Student: The target is an HTH marR-type domain-containing protein from Fusobacteriia: MFSKYISITYRQYQHYMREELKKYKIGNSDYPILFCLSNNPGICQNEVSRLTKLNKSLTSKGVKKLIECKYLYQEDDLHHKQKQKLFLAKSGKKIIPDLKNIITRWEKIILKDLAESEIEILYKIMKKIDQNSMAIK

The starting design is an 83-residue minibinder: SEEYEKKAQRLNTQFQAYLAIARKLAKKNGDESILKVSDNAEEEFMEIYNAETEEEFEEADIILLQRPLDDIRDLAIFAIMDQ

Computed backbone of the complex, before any changes:
Amino acid sequence: MFSKYISITYRQYQHYMREELKKYKIGNSDYPILFCLSNNPGICQNEVSRLTKLNKSLTSKGVKKLIECKYLYQEDDLHHKQKQKLFLAKSGKKIIPDLKNIITRWEKIILKDLAESEIEILYKIMKKIDQNSMAIK
Amino acid sequence: SEEYEKKAQRLNTQFQAYLAIARKLAKKNGDESILKVSDNAEEEFMEIYNAETEEEFEEADIILLQRPLDDIRDLAIFAIMDQ
């Protein structure tokens, strides 16, 4: 059943990421926050939640954890003192390339031993499957 | 947070039930992939559920527990369908 392989492969991706992220002391819900702030420095926590599509409680926990690990820092918004601006700290900026490499390596692992022509067909098929799934209400 | 403690306990009961089904049927079917990912789901769930912390369970913990629960439920379903 095709759906079984989709499910297993995705769970293996989650496991791979969780294991690879352990040495950085972050989890699978933390690294999207880092990428978000890399691309959008100075946004508030609610904006991080909206852009990452993470639940607000999960975002709050992740932001707190990332500040404790010194990957982020926050400062008050002078116009809205209840809203704090979030920024990557130096150590957070330093690990961004490492995180990108971890994700790229996963792609190499799952495509191992496939011919270039098979990989090209796979991308075309997956793009169509993705489009069909988006048509579901 | 007594409410979240009760929710976490209910999730653990559900998780253990699905885990038992997934493992039993995957072993019967010789499905090493389901066995491997079931072990990974158990590790993830138990790291959250048994975390040693002064803090009580909160909403974020319930969300994090739900992920491996959903995973193991789906694995149990696929193991049943493979019968």

How does it sit on the target?

Tutor: The structures and outcomes here all come from computation, and none is a measurement. The binder's second and third helices lie against a target helix carrying K4, I8, R11, Q12, H15 and R18. Its third helix also reaches the target's N55, S57, L58 and K61. This surface is rich in positive charge, and the binder meets it with a mix of acidic and hydrophobic side chains.

Student: Take A60M with D74W, both in helix 3. The binder's A60 nestles against the target's S57, L58 and K61, and D74 forms a salt bridge with R11. What happens?

Tutor: The pair is predicted to be very harmful. The variant has no reliable placement on the target, so its contacts can't be read. Methionine may crowd a snug site, and tryptophan gives up a charge pair, but either could be responsible. The starting design stays the parent, the best so far on which each variant is built.

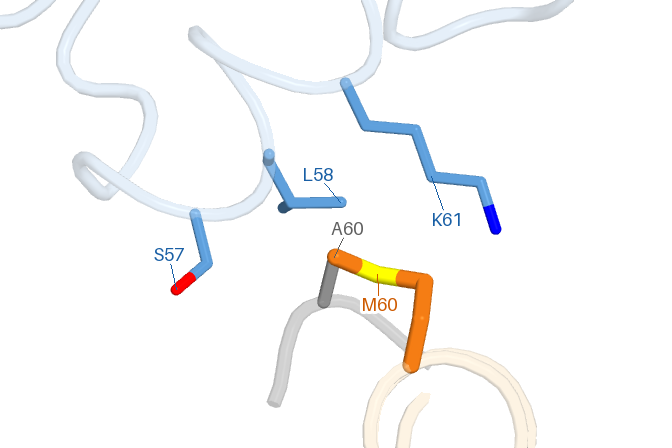
A60M is shown with the target's S57, L58 and K61, with the old side chain gray, the new one orange and target residues blue. Only one of the repeated predictions is pictured each time, with dashes for its possible hydrogen bonds; the discussion ignores those that don't recur across predictions.

Student: What about F57D? That helix 3 phenylalanine makes no consistent contact with the target.

Tutor: This mutation is predicted to be helpful, and the variant becomes the parent. D57 rests against the target's K61 and forms a salt bridge with K64, while the binder's E56 now packs and pairs with K64 too. An acid probably suits these lysines better than an uncharged ring does.

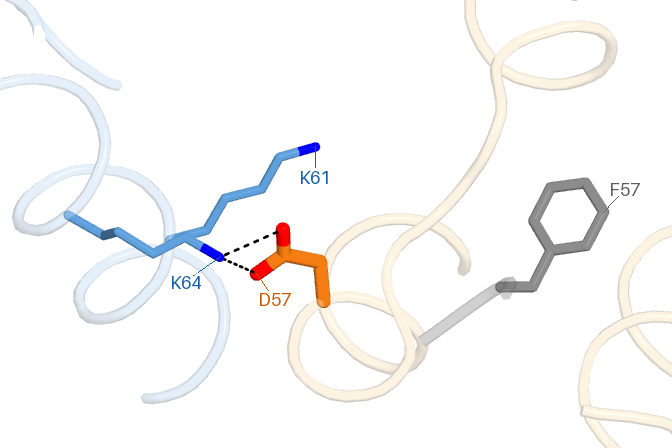
F57D is shown with the target's K61 and K64, the old binder overlaid on the new pose.

Student: Now E43R and E56L. In helix 2, E43 sits near a like charge, the target's E19, and E56 has that bridge to K64.

Tutor: Together they are predicted to be harmful. R43 only grazes the target's H15, and L56 has no lasting contact. Losing the bridge may outweigh any relief from repulsion, though the effects aren't separated.

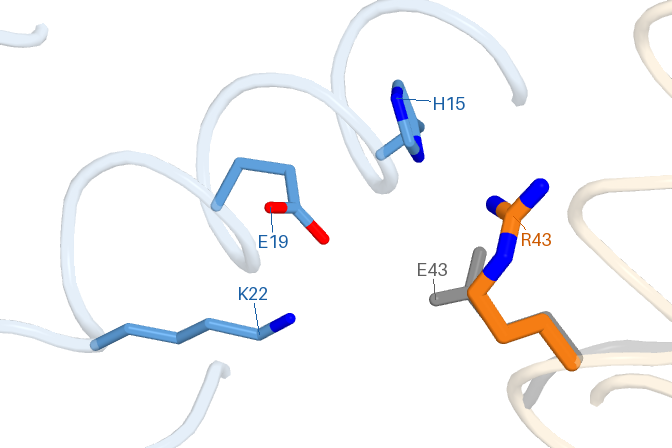
E43R is shown near the target's H15, E19 and K22.

Student: And I63L with D71Q, in helix 3? I63 packs against the target's N55 and L58, while D71 lies along R11 and pairs with its charge.

Tutor: This variant is also predicted to be harmful. L63 keeps the same partners, and Q71 still touches R11 but cannot form the salt bridge. The missing charge is a plausible cause, although leucine's different branching could matter too.

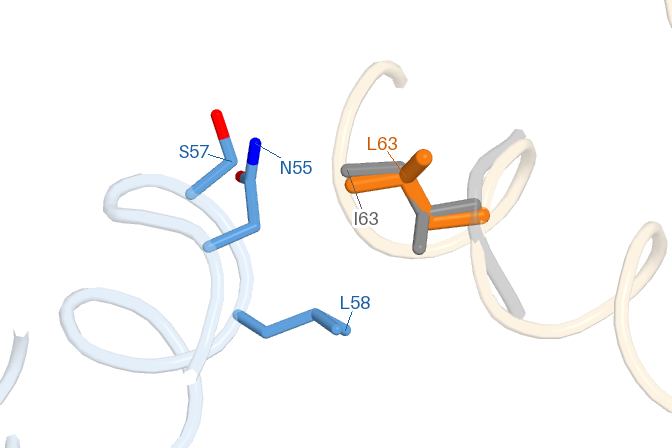
I63L is shown with the target's N55, S57 and L58.

Student: D74E lengthens the other acid that pairs with the target's R11. How does that fare?

Tutor: It is predicted to be helpful and is carried forward. E74 keeps the salt bridge and adds a hydrogen bond to the target's S7. The extra methylene apparently lets one carboxylate reach both partners.

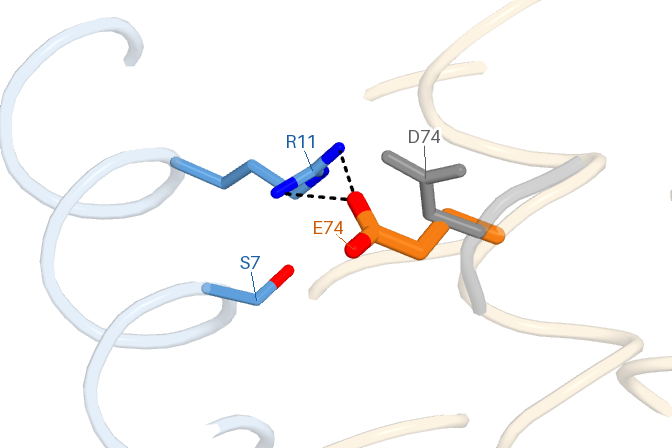
D74E is shown with the target's S7 and R11.

Student: E56D shortens the acid that packs and pairs with the target's K64. Does length matter there?

Tutor: The swap is predicted to be harmless, with no real gain, so the parent keeps E56. D56 only just reaches K64. Perhaps negative charge in the vicinity is enough, with D57 next door.

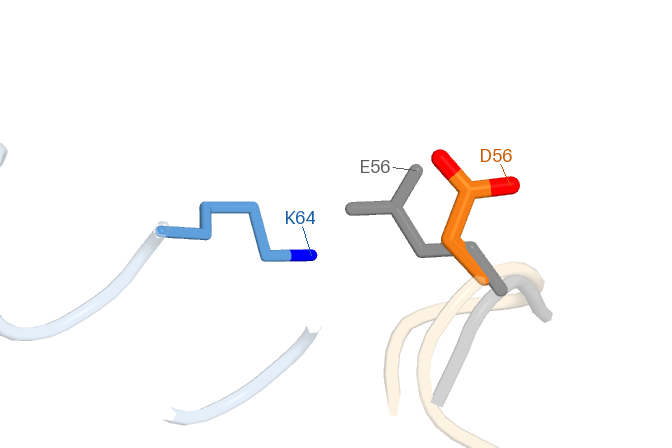
E56D is shown with the target's K64.

Student: How about E44Y with P68T? In this parent, E44 in helix 2 leans on the target's R18, and P68 in helix 3 has no regular partner on the target.

Tutor: The combination is predicted to be helpful, and both mutations enter the parent. Y44 packs against R18, T68 still has no regular partner, and the binder's R67 loses its hydrogen bond to the target's S29. An aromatic ring can make a good surface for arginine, and removing a proline may steady the helix, but neither can be credited alone.

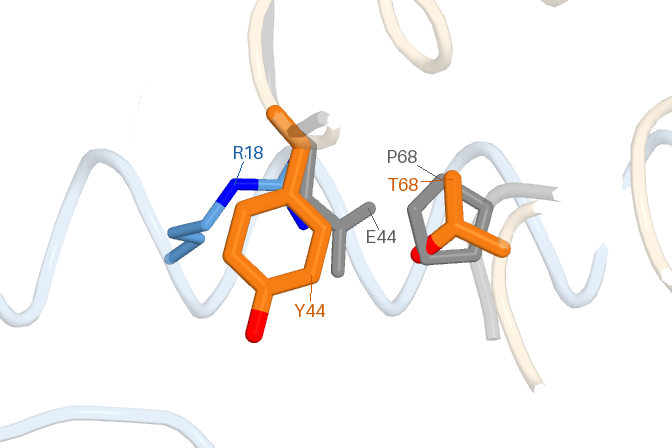
E44Y and P68T are shown with the target's R18.

Student: What does V37Q do? The valine, in helix 2, sits against the target's R11 and Q12.

Tutor: It is predicted to be very harmful. Q37 touches I8 and R11 and hydrogen-bonds to Q12, and the binder's L75 gains contact with R11. However, the binder's S33 leaves I8, and its N40 loses a hydrogen bond to Q12. The longer side chain seems to make its contacts at its neighbors' expense.

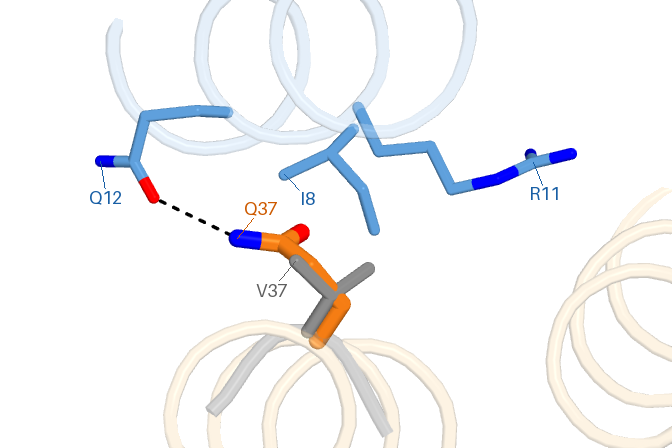
V37Q is shown with the target's I8, R11 and Q12.

Student: Suppose that valine changes by V37M, along with D82Y. D82, at the end of helix 3, forms a salt bridge with the target's K4.

Tutor: Here too, the variant is predicted to be very harmful. M37 shifts to I8, while Y82 packs on K4 and hydrogen-bonds to the backbone of the target's M1, with no salt bridge. The binder's S33, I34 and N40 lose their links to I8, K4 and Q12, respectively. This resembles V37Q and suggests little room at 37, though D82Y may contribute.

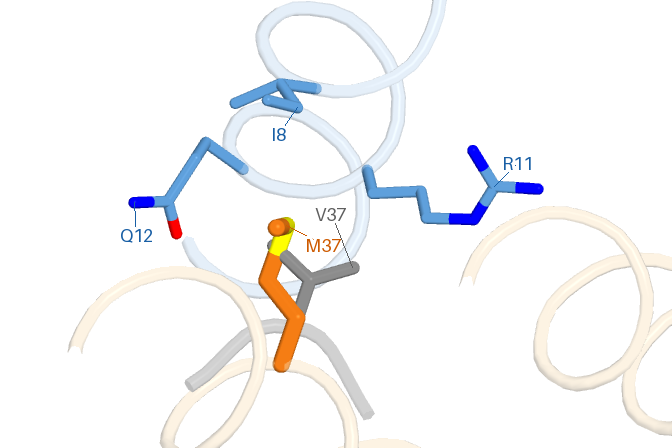
V37M is shown with the target's I8, R11 and Q12.

Student: N40Y replaces the helix 2 residue that hydrogen-bonds to the target's Q12 and packs on H15. What follows?

Tutor: It is predicted to be harmless but no better, and N40 stays. Y40 keeps the H15 contact without the hydrogen bond. Packing by the ring may make up for the loss.

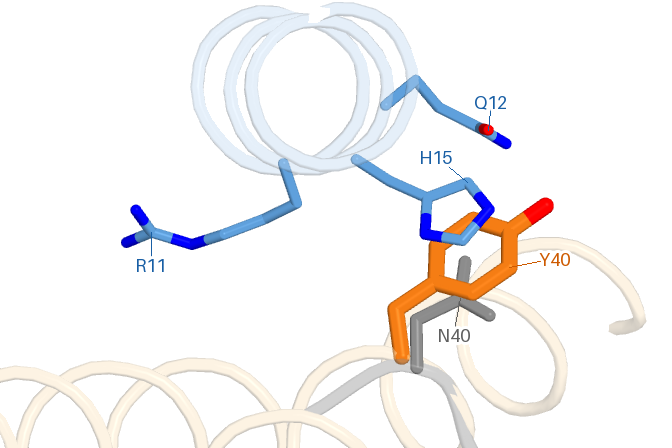
N40Y is shown with the target's R11, Q12 and H15.

Student: And D31N? That aspartate, in the loop before helix 2, forms a salt bridge with the target's K4.

Tutor: The mutation is predicted to be very harmful. N31 hardly reaches K4, and the binder's I34 loses its packing there as well. Asparagine is nearly the same size as aspartate, so the charge probably holds this corner together.

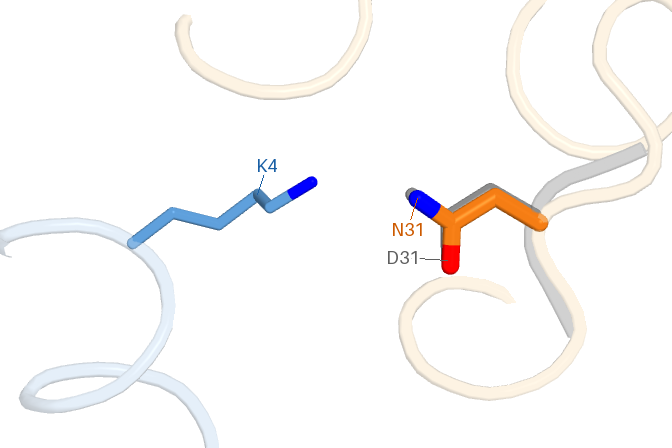
D31N is shown with the target's K4.

Student: E74Y puts a ring where the binder engages the target's S7 and R11. What is the result?

Tutor: Tyrosine here is predicted to be harmful. It merely brushes R11, and both the salt bridge and the S7 hydrogen bond disappear. This arginine appears to favor a charged partner over an aromatic one.

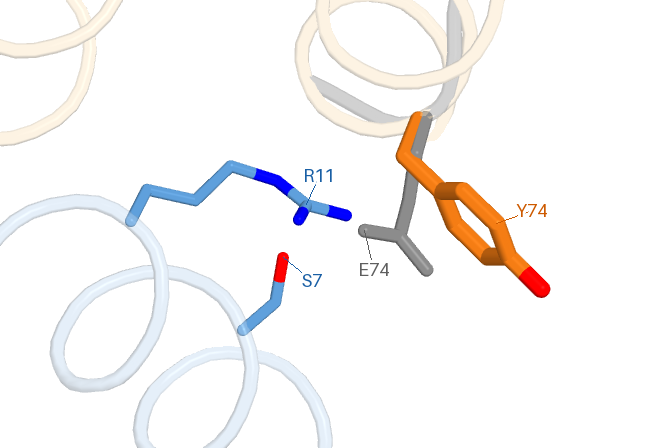
E74Y is shown with the target's S7 and R11.

Student: What about E59D? The binder's E59, in helix 3, touches and hydrogen-bonds to the target's S57.

Tutor: Shortening it is predicted to be harmless, and the parent is unchanged. D59 is left with only a glancing contact with S57, so that hydrogen bond probably contributes little.

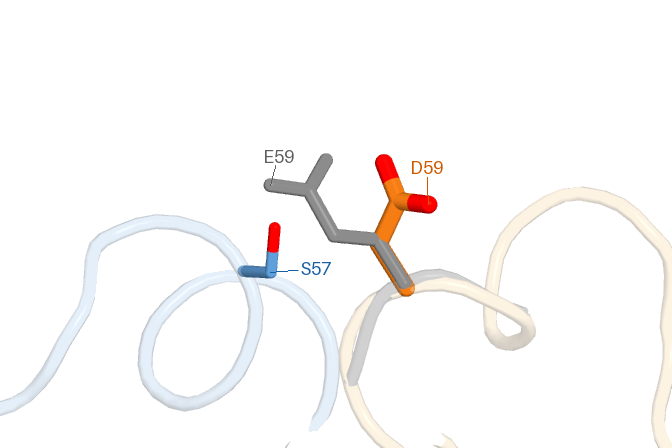
E59D is shown with the target's S57.

Student: Consider I63M with E74D. I63 packs on the target's N55 and L58, and E74 spans S7 and R11.

Tutor: These two are predicted to be harmful together. M63 keeps N55 but loses L58, and D74 scarcely meets R11. Undoing the earlier gain at 74 likely explains some of this, so methionine's own effect is uncertain.

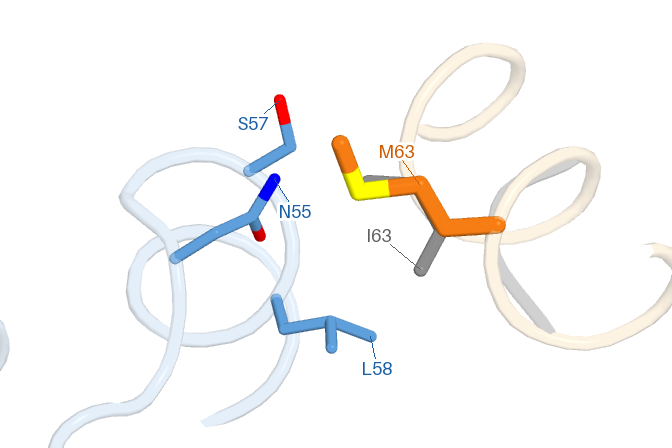
I63M is shown with the target's N55, S57 and L58.

Student: D31E with D82Y changes both acids that pair with the target's K4. How does it do?

Tutor: That variant is predicted to be very harmful. E31 keeps its salt bridge, and Y82 packs on M1 and K4 and hydrogen-bonds to the M1 backbone. Yet the bridge from 82 is gone, and the binder's I34 slips off K4. Both variants containing D82Y fare badly, which casts suspicion on it, but it never appears alone.

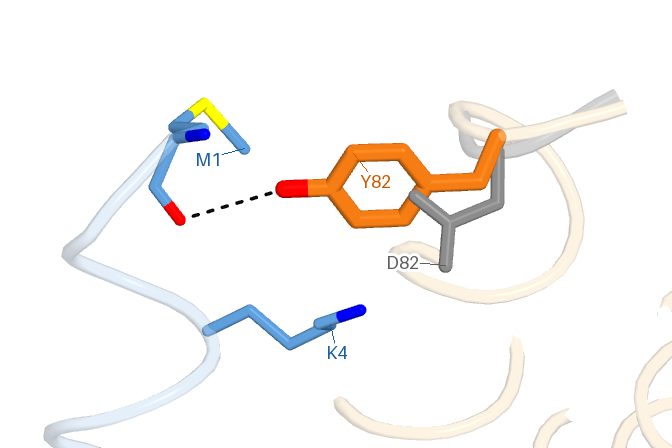
D82Y is shown with the target's M1 and K4.

Student: And N40S with D57Y? The binder's N40 contacts the target's Q12 and H15, and its D57 contacts K61 and K64.

Tutor: The pair is predicted to be harmful. S40 keeps H15 but loses the Q12 hydrogen bond, and Y57 finds no stable partner. The binder's E56 and nearby loop residue E54 also lose their bridges to K64. Since N40Y tolerates losing that hydrogen bond, D57Y is the likelier cause, though serine may cost something too.

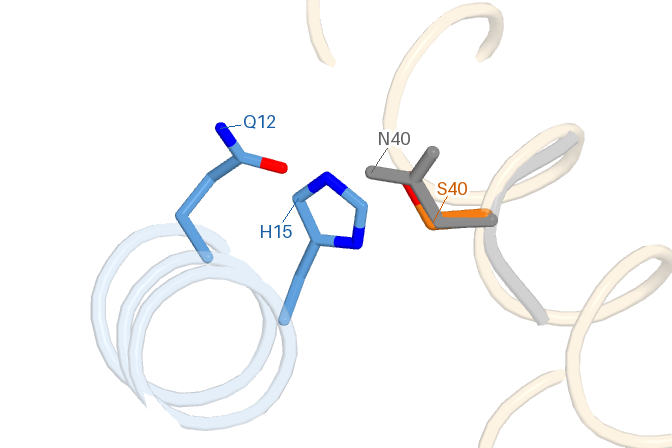
N40S is shown with the target's Q12 and H15.

Student: What does E56R do, reversing the charge that pairs with the target's K64?

Tutor: The reversal is predicted to be very harmful. R56 makes no sustained contact, the binder's E54 and D57 lose their bridges to K64, and its A60 comes off L58. Given that aspartate is tolerated here, repulsion between arginine and the lysine plausibly disrupts the whole patch.

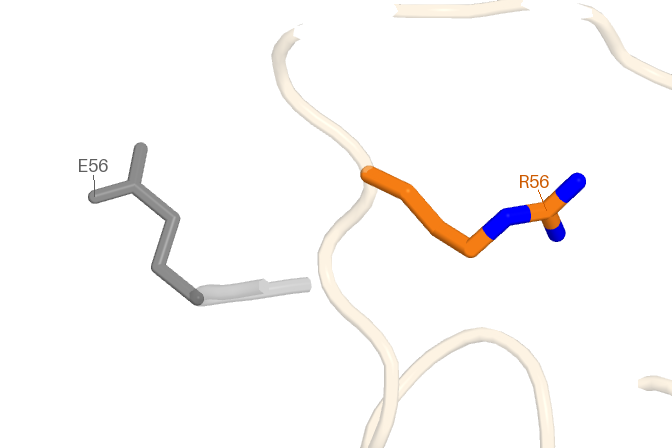
E56R is shown with the old binder overlaid on the new pose, and no target residue near enough to draw.

Student: Which design is best overall?

Tutor: The one carrying E44Y, F57D, P68T and D74E. It is predicted to be far better than the start, with a confidently modelled interface: SEEYEKKAQRLNTQFQAYLAIARKLAKKNGDESILKVSDNAEEYFMEIYNAETEEEDEEADIILLQRTLDDIRELAIFAIMDQ

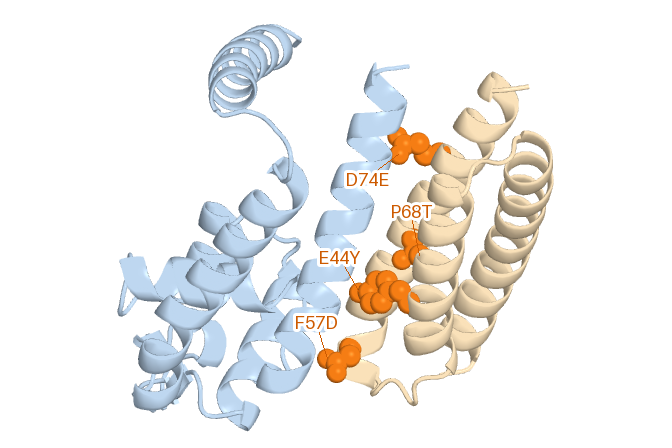
The final complex has the target in pale blue, the binder in pale orange and the side chains changed from the start as orange spheres.

Student: So what does this target want from a binder?

Tutor: The predictions favor acids facing its basic residues. The binder's D31 and D82 meet the target's K4, D71 and E74 meet R11, and E54, E56 and D57 gather around K64, with D61 pairing with K61. The clearest cases are aspartate at 31 and 57, and glutamate at 74, where it also reaches S7. Either acid serves at 56 and 59.

Among these charges, the predictions favor keeping the binder's compact V37 against R11 and Q12, and A60 and I63 by L58, though those two change only alongside other mutations. Tyrosine at 44 with threonine at 68 is favored as a pair, and position 40 accepts asparagine or tyrosine. They argue against neutralizing 31, placing a positive charge at 56, lengthening 37, or trading the acids at 57, 74 and possibly 82 for aromatic rings.